# Designing a minibinder against a Bauldia SET domain-containing protein

How does a small helical binder cover a surface where oily side chains lie among positive charges? The site on this target, a SET domain-containing protein from Bauldia, mixes leucine, phenylalanine and methionine with arginine. Nonpolar groups favor burial, whereas charged groups need water or a polar partner.

Target sequence: MLRVPTYLAPSAIEGIGLFAAEAIPRGTLIWKQDDRFDLSYDLRDLDPEDHLLRDMLRCYGYQPGDEPVFVLCGDNARFMNHSSQANADDIGDLTIACADIAKGEEITCDYAKFDRGFARRDFARQLGMPASVSDRAA

Starting binder sequence: GMTMTDAQLEKNSKLVYQQVKKEAGSPEGYIDTLDNLIDELKFYISDESADKLYDLTKKLINQ

In the starting design, the binder's first helix lies along target Arg120, Phe123 and Leu127. Its second helix shares that surface and extends to target Leu43, Leu57, Arg58 and Phe70.

All structures and binding effects here are predicted by computation, and none has been measured in a laboratory. Every substitution is in the binder, and each mutant is made from, and compared with, the best design so far.

## Mutant 1

Problem: What follows from changing Asn12 to Phe in the first helix and Leu37 to Gln in the second?

Solution: The mutant is predicted to bind worse and is set aside. Asn12 originally rests against target Leu127 and hydrogen-bonds to its backbone, while Leu37 lies against target Arg120 and Phe123. The mutant cannot be placed reliably on the target, and either substitution could be responsible.

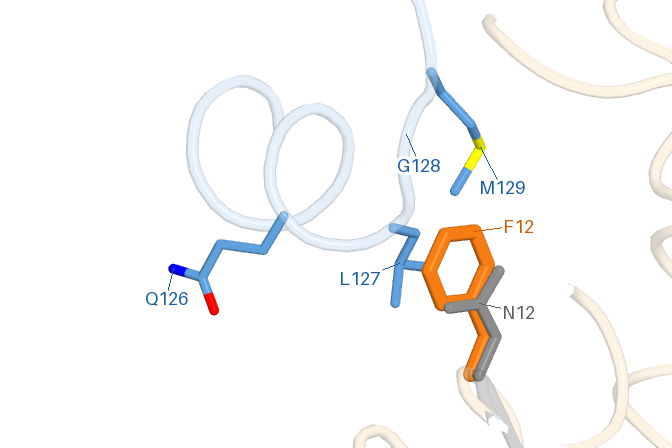
Asn12 to Phe, overlaid on the earlier pose near target Leu127 and Gly128, with the old side chain gray, the new one orange and target residues blue. Dashes in these pictures mark polar contacts in a single prediction; a bond that most other predictions lack is treated as absent in the text.

## Mutant 2

Problem: How does Leu37 to Ser fare alone?

Solution: It is expected to reduce affinity, so Leu37 stays. No dependable bound structure emerges, but small, polar serine probably cannot cover target Phe123 and Arg120 as leucine does.

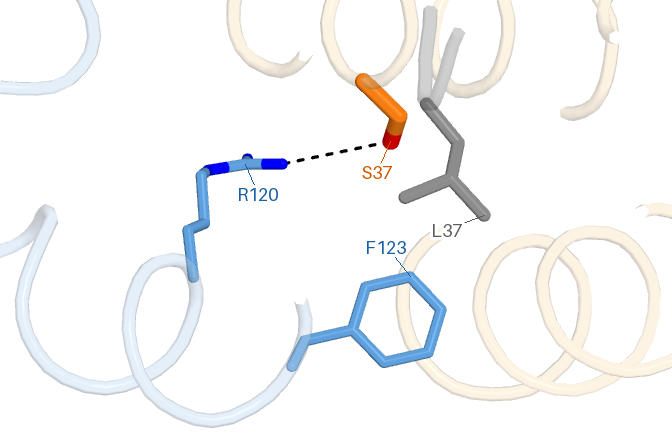
Leu37 to Ser beside target Arg120 and Phe123.

## Mutant 3

Problem: What is the effect of Glu23 to Phe, in the first helix?

Solution: The substitution is predicted to destabilize the complex and is dropped. Glu23 forms a salt bridge with target Arg120. Where the new ring would sit is uncertain, but it has no negative charge to offer arginine, which likely explains the result.

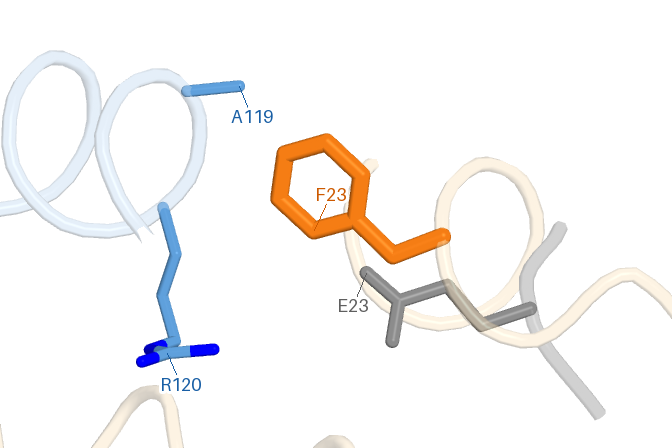
Glu23 to Phe near target Ala119 and Arg120.

## Mutant 4

Problem: In the second helix, what does Phe43 to Asp do?

Solution: By the model, this mutant is less likely to bind, and Phe43 remains. The ring nestles against target Leu43, Leu57, Arg58 and Phe70, and the residue's backbone hydrogen-bonds to Arg58. Aspartate's contacts are unresolved, but burying a charge in this largely nonpolar patch is plausibly costly, even with arginine nearby.

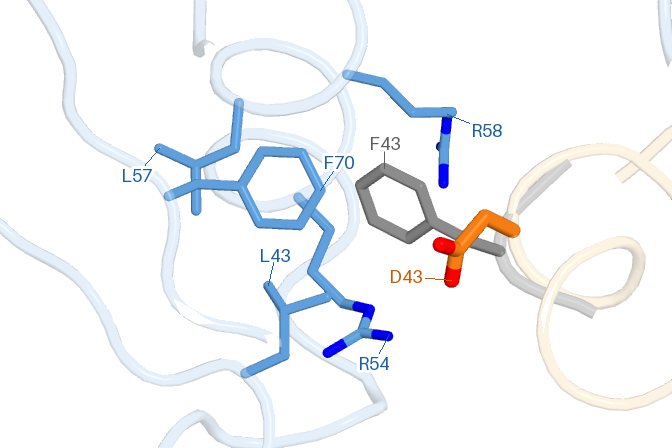
Phe43 to Asp, overlaid on the earlier pose among target Leu43, Leu57, Arg58 and Phe70.

## Mutant 5

Problem: What happens when Asn12 to Ser accompanies Leu37 to Phe?

Solution: The pair is predicted to diminish binding and is not kept. Serine may be too short for asparagine's hydrogen bond to target Leu127, or phenylalanine too bulky for leucine's place by target Arg120 and Phe123. With both changed and no trustworthy structure, the cause stays open.

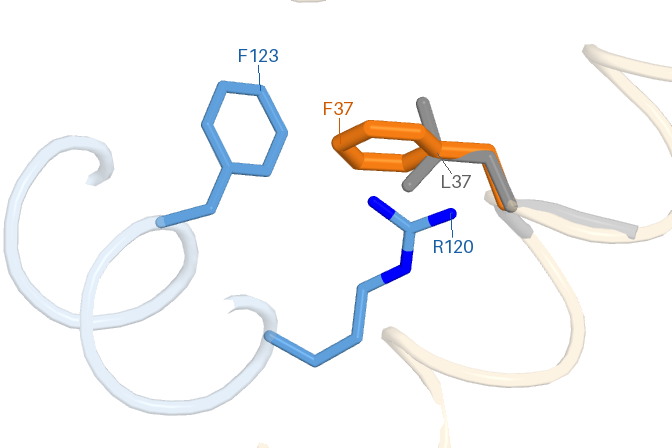
Leu37 to Phe, superimposed on the earlier pose beside target Arg120 and Phe123.

## Mutant 6

Problem: How does the binder respond to Met4 to Trp, in its opening loop, plus Asn12 to Tyr?

Solution: Predicted binding is worse, so the starting design stands. Met4 touches target Met129, and Asn12 meets target Leu127. Either aromatic replacement might crowd its neighbors, though the model settles on no clear arrangement that would show this.

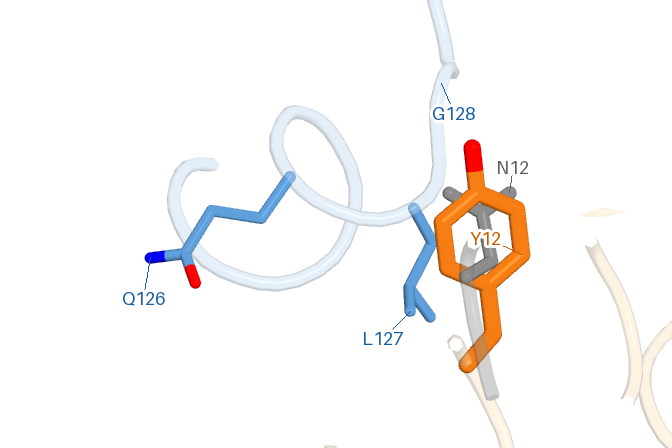
Asn12 to Tyr near target Gln126, Leu127 and Gly128.

## Mutant 7

Problem: What comes of Leu15 to Met, in the first helix?

Solution: Expected affinity is about the same, and Leu15 is retained. Methionine keeps leucine's contact with target Leu127 and also reaches Gln126. One nonpolar side chain seems to stand in for the other, with no evident gain from the extra reach.

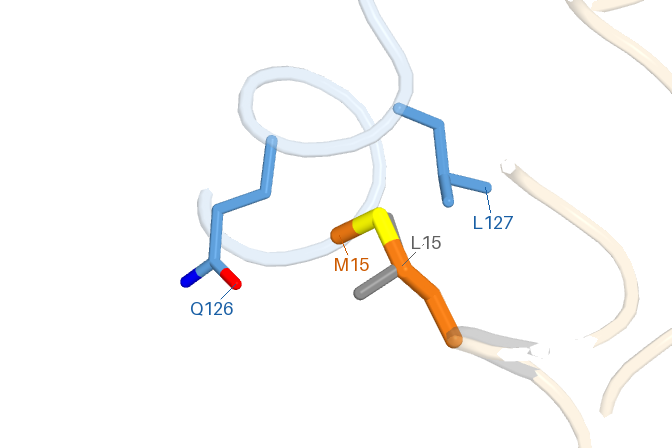
Leu15 to Met by target Gln126 and Leu127, with the old binder overlaid on the new pose.

## Mutant 8

Problem: Does Gln19 to Val, also in the first helix, alter the prediction?

Solution: The mutant is predicted to bind about as well, so Gln19 stays. Both side chains lean on target Phe123. Elsewhere, binder Leu15 gains contact with target Phe123 and binder Phe43 with target Arg54, while binder Leu41 loses target Leu127. These shifts may offset one another.

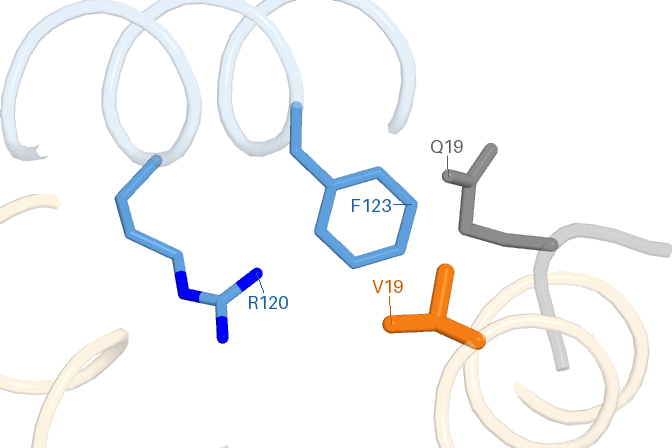
Gln19 to Val beside target Arg120 and Phe123.

## Mutant 9

Problem: What does Glu40 to Asp do in the second helix?

Solution: It is predicted to boost binding, and Asp40 is carried forward. Both acids lie against target Arg120 and form a salt bridge with it, so the contacts alone do not explain the gain.

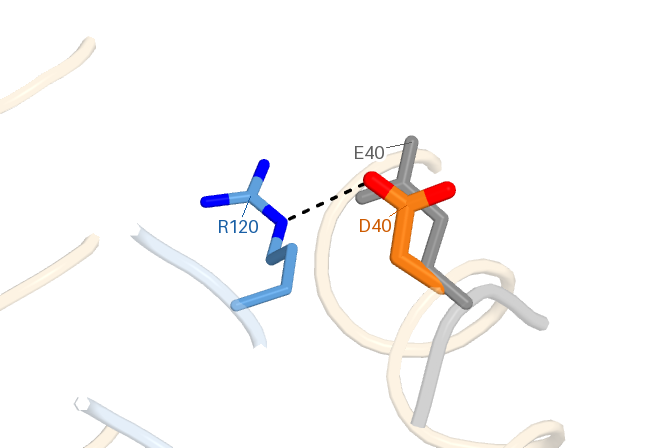
Glu40 to Asp next to target Arg120.

## Mutant 10

Problem: With Asp40 in place, how does Leu37 to Gln fare by itself?

Solution: A large drop in affinity is expected, and Leu37 is kept. The mutant has no reliable placement, but glutamine would bring a polar amide to where leucine meets target Arg120 and Phe123. Together with the serine result, this suggests a need for nonpolar packing.

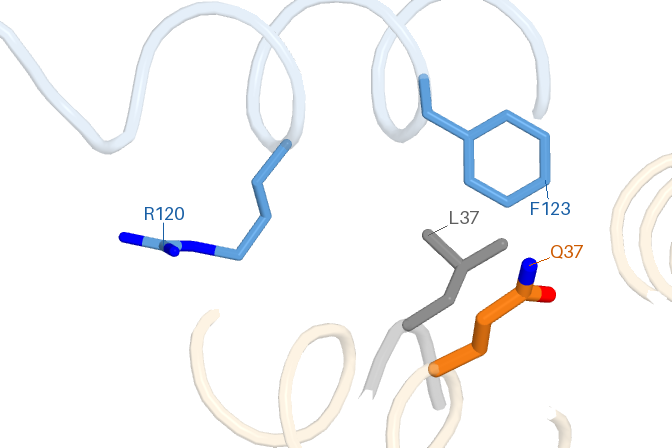
Leu37 to Gln beside target Arg120 and Phe123.

## Mutant 11

Problem: What results from combining Glu23 to Trp with Leu41 to Ile?

Solution: The model makes this mutant far less likely to bind, and neither substitution is kept. Tryptophan cannot reproduce the salt bridge to target Arg120. Isoleucine may also disturb the second helix, where Leu41 now touches target Phe123, Ala124 and Leu127. The new contacts are unknown, and this mutant cannot separate the effects.

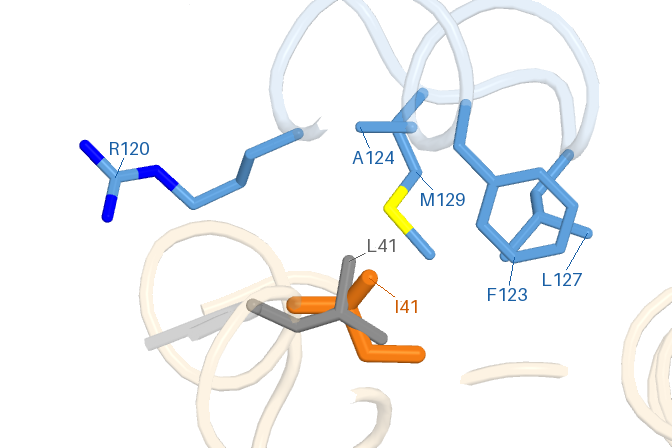
Leu41 to Ile among target Phe123, Ala124 and Leu127.

## Mutant 12

Problem: How do Met2 to Val, in the opening loop, and Leu15 to Ile act together?

Solution: Predicted binding is essentially unchanged, so neither is adopted. Val2 touches target Met129 and Pro130, where Met2 in the best design so far touches only Met129. Ile15 keeps target Leu127 and adds Phe123. Both positions appear to tolerate another nonpolar shape.

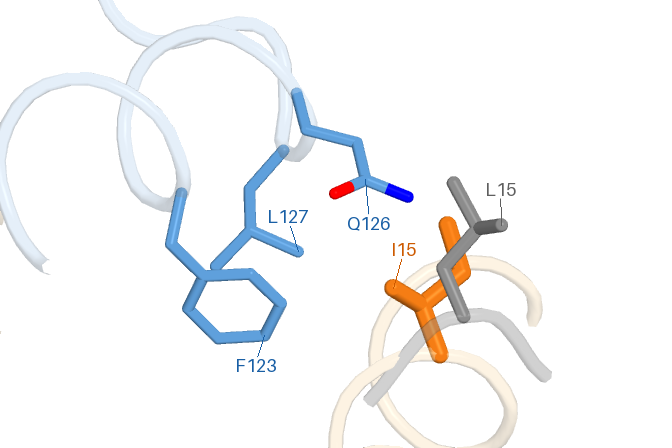
Leu15 to Ile near target Phe123, Gln126 and Leu127.

## Mutant 13

Problem: What does Glu23 to Trp do on its own?

Solution: It is predicted to destabilize the complex greatly and is rejected. No convincing bound structure results, and losing the charge pair with target Arg120 is the likely cause. This substitution could account for Mutant 11, leaving the effect of Ile41 unknown.

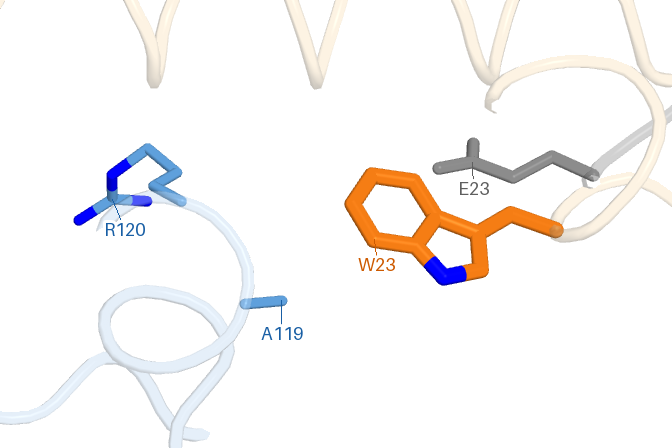
Glu23 to Trp near target Ala119 and Arg120.

## Mutant 14

Problem: What is the consequence of Asp40 to Pro, within the second helix?

Solution: The mutant is predicted to bind far better and becomes the best design so far. Position 40 gives up its salt bridge with target Arg120, and proline instead sits against target Pro68 and Phe70.

The change spreads. Binder Asn36 gains contact with target Asp66 and a backbone hydrogen bond to target Arg120, and binder Leu15 reaches target Gln126. Binder Leu41 leaves target Phe123 and Ala124, and binder Tyr44 leaves target Arg121. Proline often disrupts helices, but here its rigid, nonpolar ring may seat the binder more favorably.

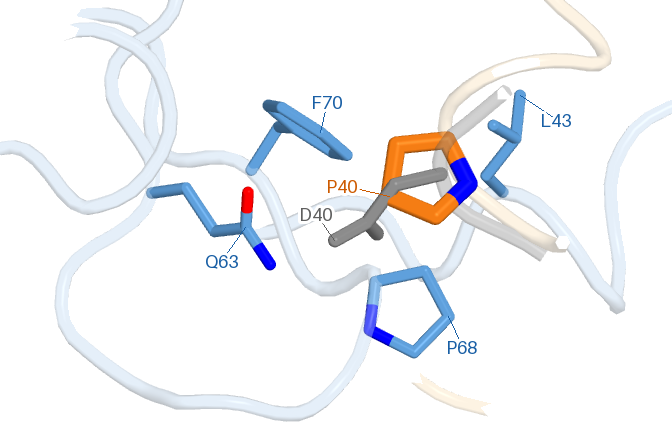
Asp40 to Pro near target Pro68 and Phe70, with the old binder overlaid on the new pose.

## Mutant 15

Problem: How does the Pro40 design respond to Glu23 to Met with Phe43 to Asp?

Solution: The pair is expected to reduce affinity sharply and is discarded. Methionine removes the charge facing target Arg120, while aspartate replaces a ring lodged against target Leu43, Arg54, Leu57, Arg58 and Phe70. Both may contribute, though the mutant's position on the target is undetermined.

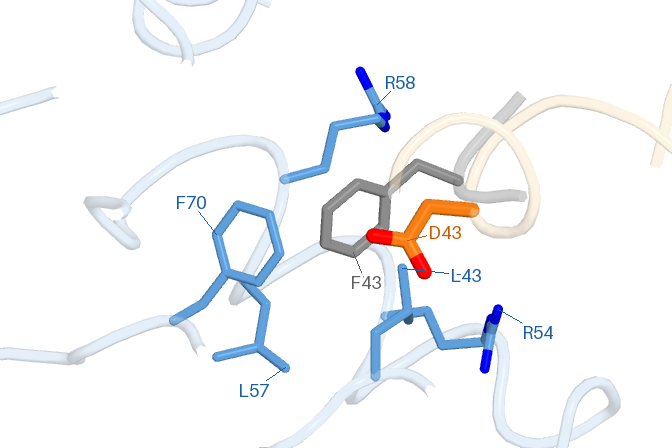
Phe43 to Asp, superimposed on the earlier pose among target Leu43, Arg54, Leu57, Arg58 and Phe70.

## Mutant 16

Problem: What happens with Asn12 to Phe as the only substitution?

Solution: Binding is predicted to be far worse, so Asn12 stays. In the best design so far, asparagine touches target Leu127 without the earlier hydrogen bond. The ring may simply be too large here, but there is no dependable structure to confirm that.

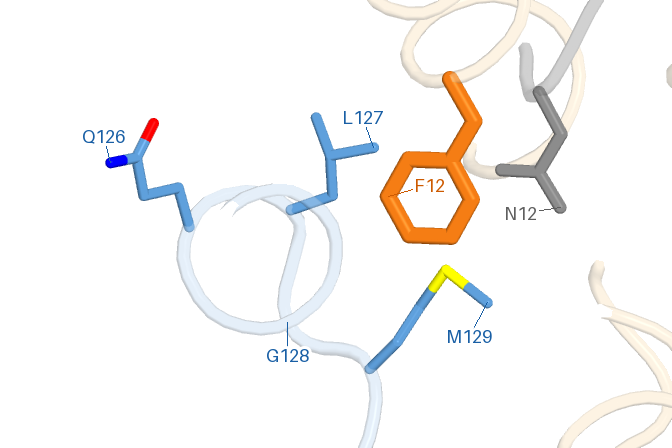
Asn12 to Phe near target Gln126, Leu127, Gly128 and Met129.

## Mutant 17

Problem: What is the joint effect of Asn12 to Val and Phe43 to Ile?

Solution: Together they are predicted to diminish binding greatly, and both are dropped. Val12 still touches target Leu127. Ile43 retains target Leu43, Arg58 and Phe70 but loses Arg54 and Leu57.

Elsewhere, binder Gly1 gains a backbone hydrogen bond to target His51, binder Pro40 meets target Gln63, and binder Asp47 meets target Pro48, while binder Asp39 parts from target Arg44. Poorer filling at position 43 is a plausible cause, but valine may also matter.

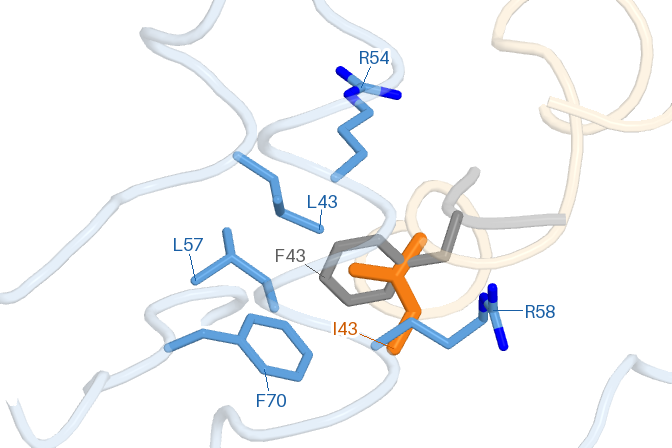
Phe43 to Ile among target Leu43, Arg54, Leu57, Arg58 and Phe70.

## Mutant 18

Problem: How does Glu23 to Gln affect the design?

Solution: This mutant is much less likely to bind, by the model, and Glu23 remains. Glutamine has nearly the shape of glutamate but no charge. Although its contacts cannot be assigned, the result points to the salt bridge with target Arg120 as what every replacement here lacks.

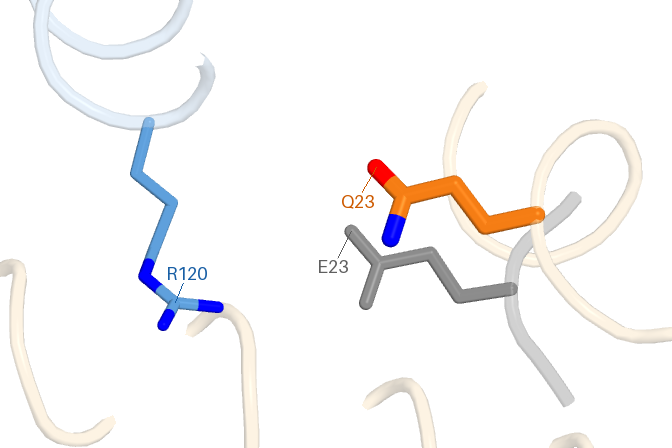
Glu23 to Gln next to target Arg120.

## Mutant 19

Problem: What follows from Asp39 to Glu and Phe43 to Leu, both in the second helix?

Solution: The pair is expected to enhance affinity, and both are kept. Glu39 touches target Arg44 and Pro68, as aspartate does. Binder Leu43 preserves phenylalanine's contacts with target Leu43, Arg54, Leu57, Arg58 and Phe70. Binder Asn36 loses its backbone hydrogen bond to target Arg120. These contacts do not explain the gain, and neither substitution can be credited alone.

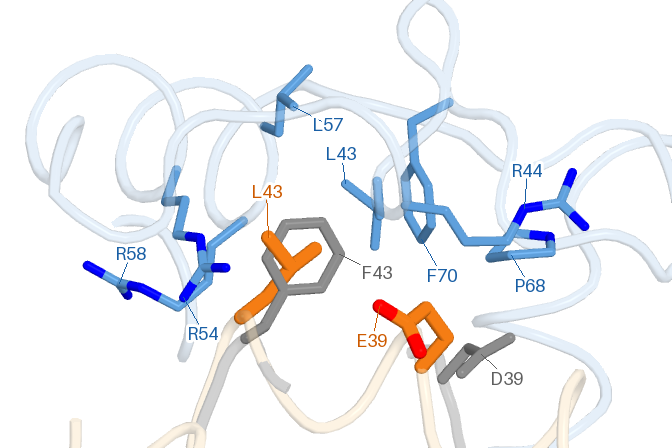
Phe43 to Leu and Asp39 to Glu among target Leu43, Arg44, Arg54, Leu57, Arg58, Pro68 and Phe70.

## What this target wants from a binder

The best design overall is Mutant 19, which differs from the start by Asp39 to Glu, Glu40 to Pro and Phe43 to Leu. It is predicted to bind far better than the starting design, and its interface is modelled with confidence.

Final binder sequence: GMTMTDAQLEKNSKLVYQQVKKEAGSPEGYIDTLDNLIEPLKLYISDESADKLYDLTKKLINQ

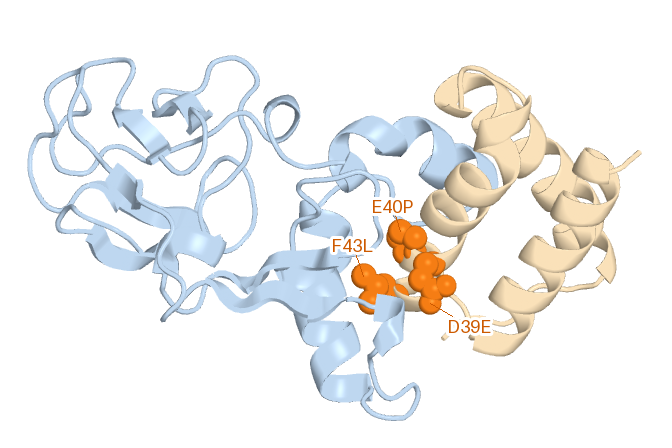
The final complex, with the target pale blue, the binder pale orange and side chains that differ from the start as orange spheres.

The predictions favor a negative charge at binder position 23, facing target Arg120, and leucine at 37, against target Arg120 and Phe123. At 40 they prefer proline, which meets target Pro68 and Phe70, over either acid. Position 43 appears to need a nonpolar side chain that spans the patch around target Leu57 and Phe70, as phenylalanine and leucine do, with leucine tested only alongside Glu39. Asparagine remains the preferred residue at 12, beside target Leu127. Binder positions 2, 15 and 19 tolerate the nonpolar alternatives tried, without clear benefit.

The predictions disfavor a neutral residue at 23, a polar one at 37, aspartate at 43 and phenylalanine at 12. Phenylalanine at 37 and isoleucine at 43 are also suspect, though each appears only alongside another substitution.